Side-chain changes in a minibinder against an Hpt domain-containing protein

The target is an Hpt domain-containing protein from Micrococcales, possibly a single domain of it.

Target sequence: MTAAPVLDTEALRRLGDDLGDAEILGGFLRRFLALLEQRIERLERSLTAHDHESWMDAVLSLKTSSAQAGARALSELAARVEKAAERPPSPSWTAWCTSTGRCEGLRLLRDVAAETARQLRLFLDQLRPAGPAT

Starting binder sequence: SSEFLEEVAEEVRKHLPNITEEELEEILRVVEEVVKEEVEEGELKIFARKVNDRKFSIIALFSDGIVAIGVIDSKGEPLMSVELYFPSRQ

Folding the sequences together gives this model.
Amino acid sequence: MTAAPVLDTEALRRLGDDLGDAEILGGFLRRFLALLEQRIERLERSLTAHDHESWMDAVLSLKTSSAQAGARALSELAARVEKAAERPPSPSWTAWCTSTGRCEGLRLLRDVAAETARQLRLFLDQLRPAGPAT
Amino acid sequence: SSEFLEEVAEEVRKHLPNITEEELEEILRVVEEVVKEEVEEGELKIFARKVNDRKFSIIALFSDGIVAIGVIDSKGEPLMSVELYFPSRQ
Repeated sequence: MTAAPVLDTEALRRLGDDLGDAEILGGFLRRFLALLEQRIERLERSLTAHDHESWMDAVLSLKTSSAQAGARALSELAARVEKAAERPPSPSWTAWCTSTGRCEGLRLLRDVAAETARQLRLFLDQLRPAGPAT
Repeated sequence: SSEFLEEVAEEVRKHLPNITEEELEEILRVVEEVVKEEVEEGELKIFARKVNDRKFSIIALFSDGIVAIGVIDSKGEPLMSVELYFPSRQ
């Protein structure tokens, strides 16, 4: 029942401690951000192609990569989208897109991904503050 | 030892063909640690560790019967990313 935070910043700080280097964490998160739009586009392409296997692969990849990056709301939404679409539907557009929640799920994932990107950029700014050469 | 850890080792060697035995064993230890404790439905566990101080790190995640294994280099760039199903037995 509780709403998940967009970023689990405590988990991100712990991840940085476990990796032993804020630069490694920063690089990991910058790469996650750089790929995020492509991951959403994979879902869109899978939807347009009526490709169940590609859709399930794409949503699983988004779920797990988001979880690894501390993007908790995005990961939890992806998990719900994954669960709603587990069985293959008939080829009709209504069954494929609407009844399985794929169309609504993709719209919601885009919205949460945009907020996730905004908050990750703020987190990265604090992780590696812009400073003069020392 | 377990069938799952052998599957993980196979995937790691496929994606990282030059990995040393020591590095592979450390990856397997992280994976074993992440799956060792039971996770409640909807919960997830993440373990991360440098495998070689100047070479790469692993981020392992376990949730809903899926183990996600990410290996990243010293700059955070992905070298490997796979998802494997963890069997409920064995």

Every structure and binding effect described here was computed, and none was measured.

1. R49->N + K50->Y + G76->M made the binder far less likely to bind, by the model. In the starting design, binder K50 lay against target L19 and G20, R49 grazed target D18, and G76 sat in a loop skimming target I24, G27, F28 and R31. The variant had no reliable placement on the target. A methionine may have been hard to fit where glycine left so little clearance, but the changes could not be separated.

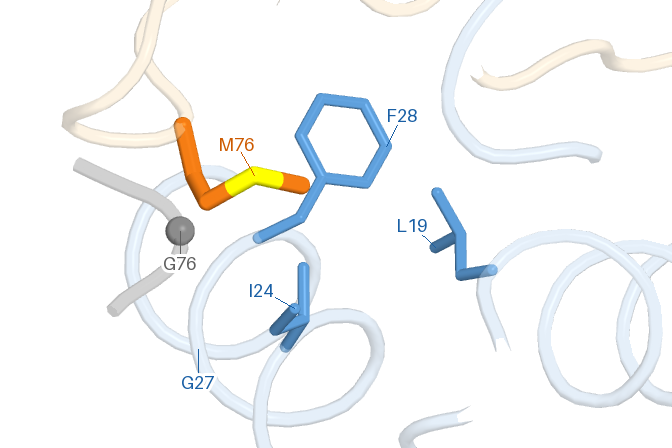
G76->M near target L19, I24, G27 and F28, with the old side chain in gray, the new one in orange and target residues in blue. Each close-up shows one of several predicted models, with close polar atoms joined by dashes; the description keeps to bonds found in a majority of the models.

2. F47->L + K50->S + E83->D was predicted to bind much more tightly and became the parent sequence. On the binder's first strand, S50 replaced the lysine's packing with a hydrogen bond to the backbone of target L19, while A48 loosened its contact with that leucine. On the fourth strand, D83 kept the glutamate's packing against target L60 and T64 and its hydrogen bond to T64. Position 47 made no lasting contact either way. Shorter polar side chains may have cost less to immobilize, though no one change could be credited.

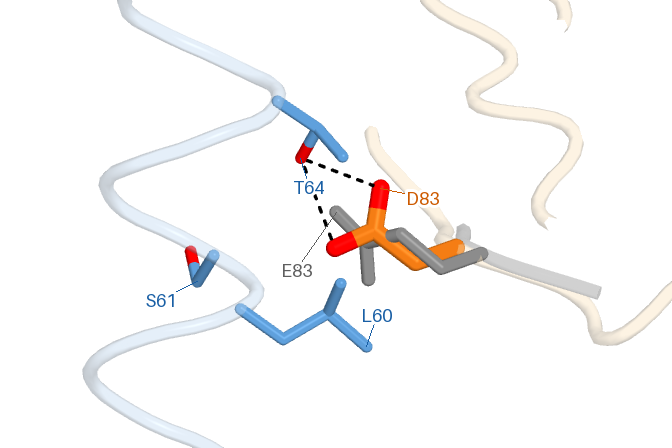
E83->D beside target L60, S61 and T64.

3. With I46->K + P78->Q + F86->P, predicted binding was much weaker. Binder K46 hydrogen-bonded to the backbone of target A67 and Q68, which the isoleucine had only brushed, but Q78 gave up the proline's packing on target R31. Position 86 stayed clear of the target. Proline lacks the amide hydrogen used in strand pairing, so P86 may also have disturbed the binder's own sheet.

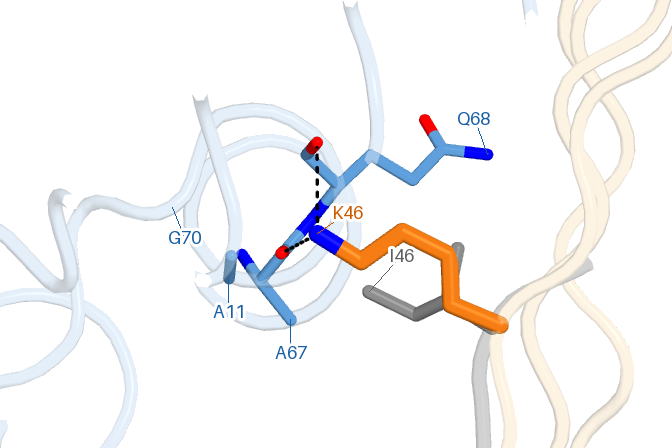
I46->K with target A11, A67, Q68 and G70.

4. S57->G + I59->Q + I72->A left the binder much less likely to bind, by the model. Binder I59 had packed against target L15, F28 and Q68 and made a backbone hydrogen bond to Q68; the glutamine kept only the packing on F28 and Q68. A72 touched target G27 and F28 where I72 had covered I24 and F28, and position 57 remained marginal. The binder shifted, bringing its L44 and I46 onto the target but losing contacts from S50, L61 and A68. Stripping hydrophobic bulk from this nonpolar patch was a plausible cause.

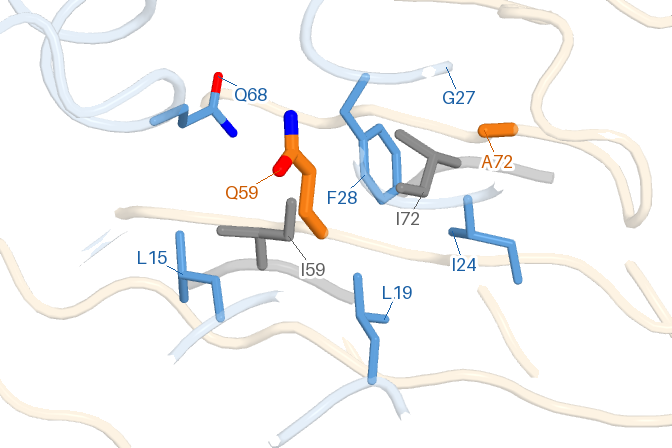
I59->Q and I72->A among target L15, L19, I24, G27, F28 and Q68.

5. V34->A + G76->K + D83->E was also predicted to bind far more weakly, and no convincing complex emerged. Binder V34, in the second helix, had no regular target contact, so alanine there would more likely have affected the fold. K76 put a long side chain into the loop near target I24, G27 and F28, and E83 lengthened the acid at target T64. Any of these could have contributed.

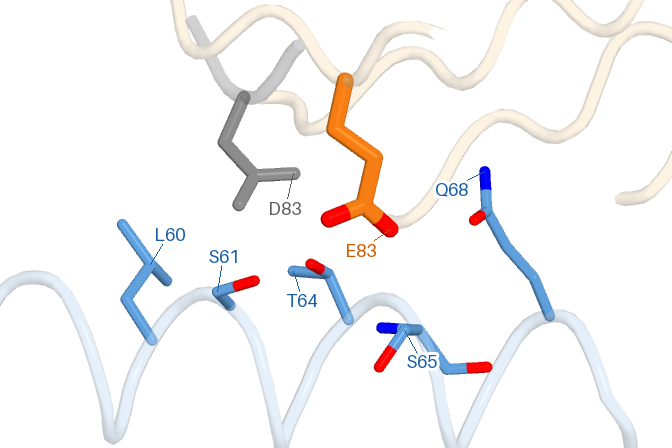
D83->E, laid onto the parent's pose, near target L60, S61, T64, S65 and Q68.

6. P78->Q alone weakened predicted binding, though less severely than the combination in variant 3. The binder's proline ring had rested on target R31, whereas glutamine only grazed it. Proline probably supplied both a compact surface for the arginine and stiffness in the loop that carries binder E77, the salt-bridge partner of R31.

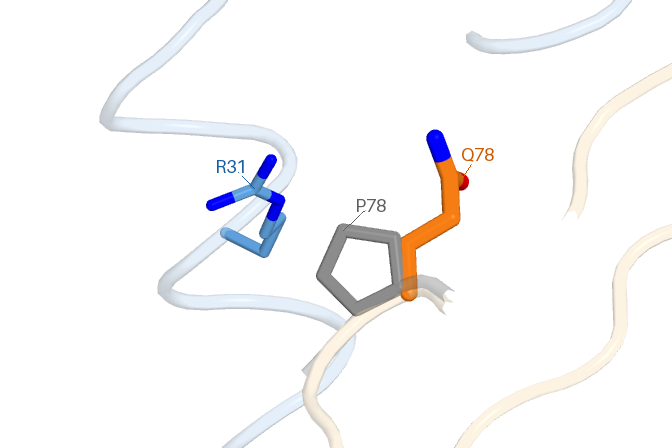
P78->Q next to target R31.

7. For S57->F + I59->S + D83->M, the model made binding far less likely and could not settle on a pose. The changes put a large ring where binder S57 had just reached target L19 and I24, removed the hydrophobic side chain lying on target L15 and F28, and took away the carboxylate at target T64. The damage could not be assigned among them.

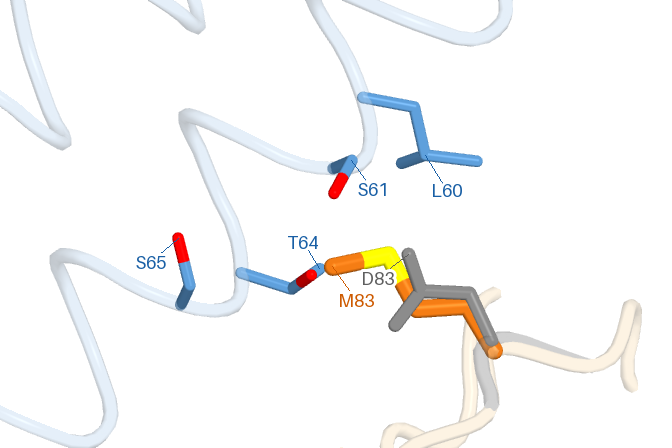
D83->M, laid onto the parent's pose, near target L60, S61, T64 and S65.

8. G70->N left predicted binding about the same, and the parent sequence was kept. The glycine, on the binder's third strand, had hardly met target Q68; asparagine hydrogen-bonded to it and packed on target F28. Binder D64 also gained a salt bridge to target K63. However, binder E77 lost its bridge to target R31 and D83 its packing on target T64, so gains and losses may have cancelled.

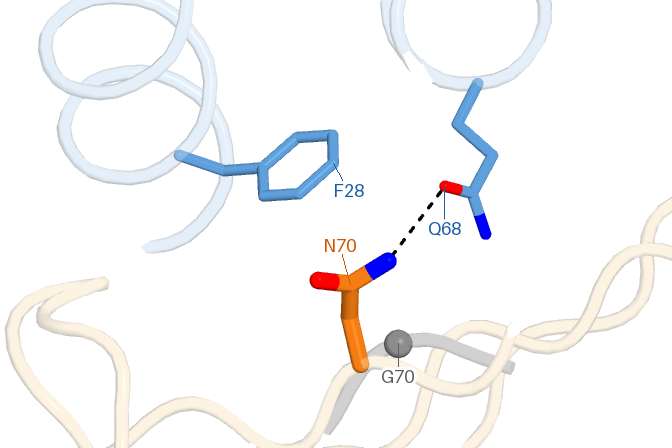
N70, from G70->N, with target F28 and Q68.

9. S81->D was predicted to bind much more weakly. The serine, on the binder's fourth strand, had made no persistent contact. Aspartate formed a salt bridge with target R39 and binder A48 regained target L19, but the bridge from binder E77 to target R31 disappeared. The new charge may have been costly to shield from water, although the contacts alone did not explain so large a drop.

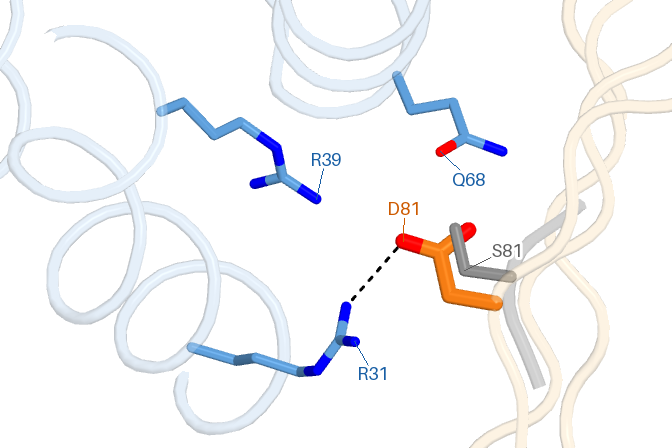
S81->D with target R31, R39 and Q68.

10. After I69->M, the binder was far less likely to bind, by the model, and had no dependable docked position. Binder I69 had only brushed target Q68, so lost contact was an unlikely explanation. Branched isoleucine favors strand geometry, and the more flexible methionine may have supported the third strand less well.

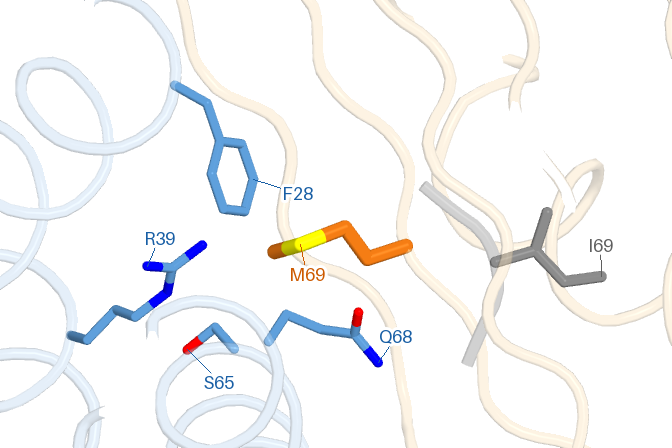
I69->M with target F28, R39, S65 and Q68.

11. A48->L + I59->L + S74->E gave much weaker predicted binding, with no well-defined complex. Binder A48 had lightly touched target L15, D18 and L19, and S74 target I24; both became larger. Leucine at 59 kept the hydrophobicity of the residue on target L15 and F28 but altered its branching. Crowding or a poorer shape match was possible, but neither was tested separately.

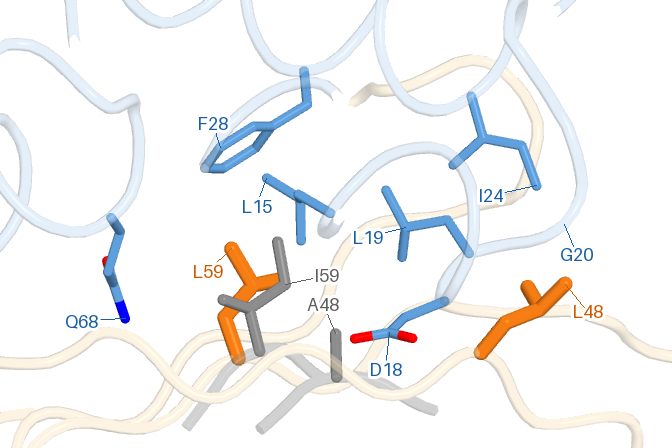
I59->L and A48->L, laid onto the parent's pose, with target L15, D18, L19, G20, I24, F28 and Q68.

12. The model rated L44->F + S57->M + I59->M far less likely to bind and again found no credible pose. Binder L44 had been at the fringe of target A67, S57 at the fringe of target L19 and I24, and I59 well seated between them. All the replacements were hydrophobic, which suggested that nonpolar surface was not enough without a suitable shape.

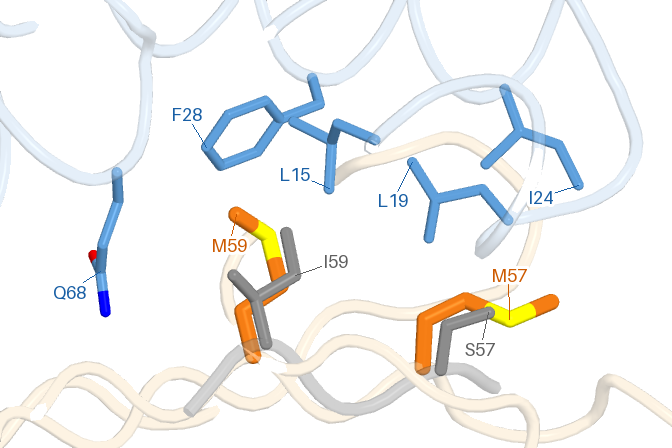
I59->M and S57->M with target L15, L19, I24, F28 and Q68.

13. E37->K + E77->N + D83->E sharply weakened predicted binding. Neutral N77 lost the binder's salt bridge to target R31. E83 still hydrogen-bonded to target T64 but no longer packed on it or on L60, and position 37 stayed away from the target. A new bridge from binder D64 to target K63 did not compensate. The losses at 77 and 83 were both reasonable suspects.

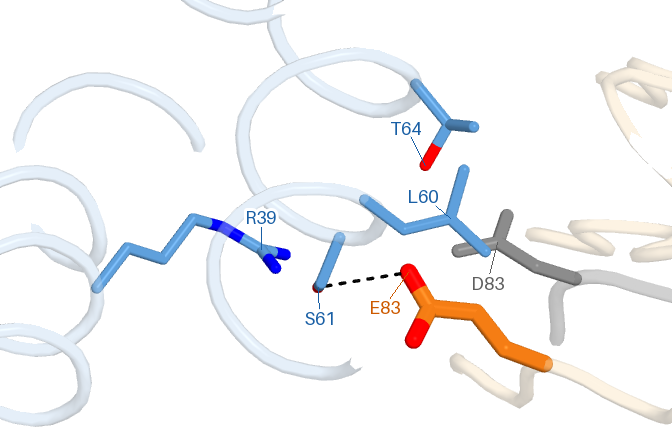
D83->E with target R39, L60, S61 and T64.

14. R54->Y made no appreciable difference to predicted binding and was not carried forward. In this binder loop, arginine had hydrogen-bonded to the backbone of target G20, while tyrosine packed against target G20 and I24. The edge of the site apparently accepted either kind of contact.

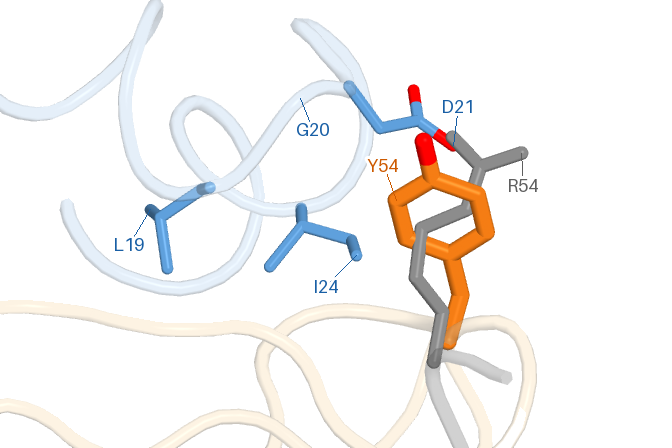
R54->Y beside target L19, G20, D21 and I24.

15. S57->V was predicted to bind more tightly and became the new parent sequence. Binder S57 had grazed target L19 and I24, yet the valine made no lasting target contact. Instead the pose shifted: binder I46 packed on target L15, and A48 and F56 on target L19, while I59 left target L15 and F28 and S50 lost its hydrogen bond. Valine suits a strand and may have acted indirectly, by changing which side chains the second strand presented.

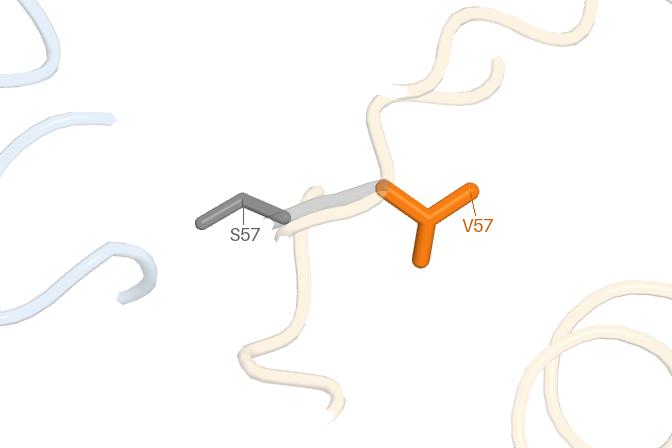
S57->V, with the earlier binder laid onto the new pose and no target residue near enough to draw.

16. With S50->K, the binder was about as likely to bind as the parent sequence, by the model, so serine stayed. Both residues only skimmed target D18, and lysine formed no salt bridge with it. In this pose, binder position 50 seemed to matter little.

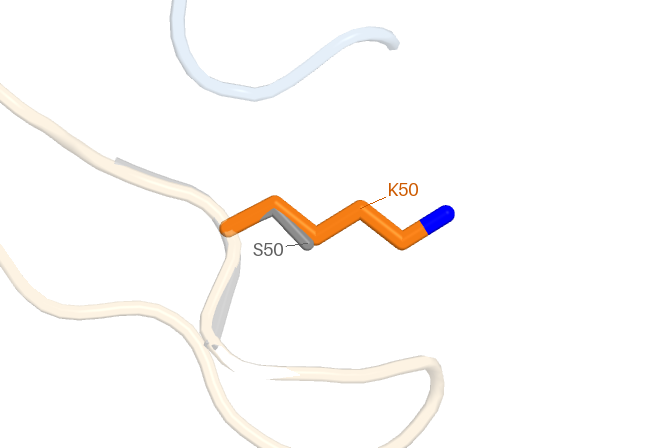
S50->K, with no target residue close enough to show.

17. S50->K + V57->S + D83->R was predicted to bind far more weakly. Binder R83 formed a salt bridge with target D57 and packed on target L60, S61 and T64, but lacked the aspartate's hydrogen bond to T64. Binder K50 packed on target L19, S57 again grazed target L19 and I24, and I46 left target L15. Since K50 alone had been neutral, undoing the valine probably contributed, and the arginine may have added to the cost.

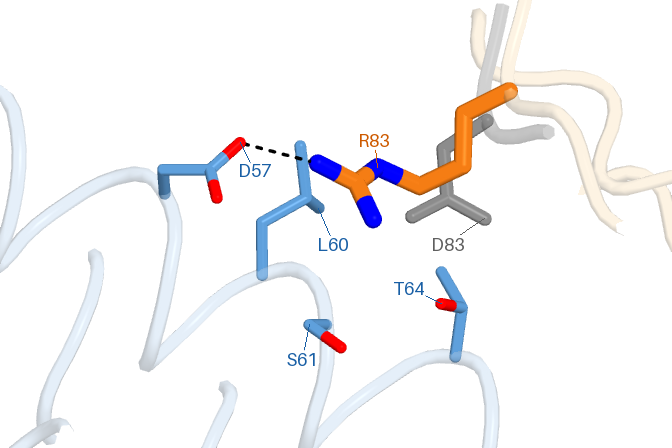
D83->R with target D57, L60, S61 and T64.

18. I66->V left predicted binding essentially unchanged, and isoleucine was retained. Both side chains packed from the binder's third strand onto target L60, so the extra carbon of isoleucine appeared dispensable.

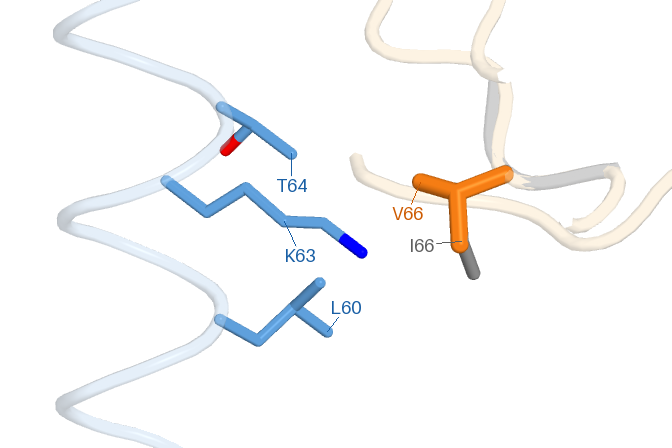
I66->V near target L60, K63 and T64.

The best design was variant 15, carrying F47->L + K50->S + S57->V + E83->D. It was predicted to bind much more tightly than the starting design, with a confidently modelled interface.

Final binder sequence: SSEFLEEVAEEVRKHLPNITEEELEEILRVVEEVVKEEVEEGELKILARSVNDRKFVIIALFSDGIVAIGVIDSKGEPLMSVDLYFPSRQ

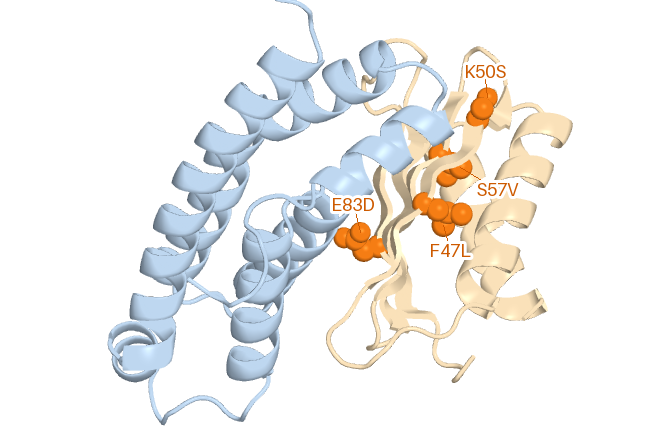
The final complex, with the target in pale blue, the binder in pale orange and the side chains that differ from the start as orange spheres.

The predictions favored a sheet that lays well-fitted hydrophobic side chains across the target's helices. In the final model, binder I46, A48, F56, I58 and I72 covered the patch formed by target L15, L19, I24 and F28. Binder L44, F62, I66 and A68 covered the stretch from target L60 to A67, with valine serving equally at 66. Binder I58 and A68 also made backbone hydrogen bonds to target Q68.

Around this core, the favored design had a short acid at binder 83 for target T64, and an acid at 77 with proline at 78 for target R31. Binder E43, R49 and D64 paired with target R72, D18 and K63, though D64 also lay near the like-charged target E82. Valine at binder 57 and isoleucine at 69 were preferred despite little direct contact, while 50, 54 and 70 tolerated the single changes tried.

The predictions argued against glutamine at binder 78, methionine at 69 and aspartate at 81. They also disfavored every variant that replaced I59 or enlarged G76, although those always carried other changes. A new salt bridge was never enough by itself to improve predicted binding when existing contacts were lost along with it.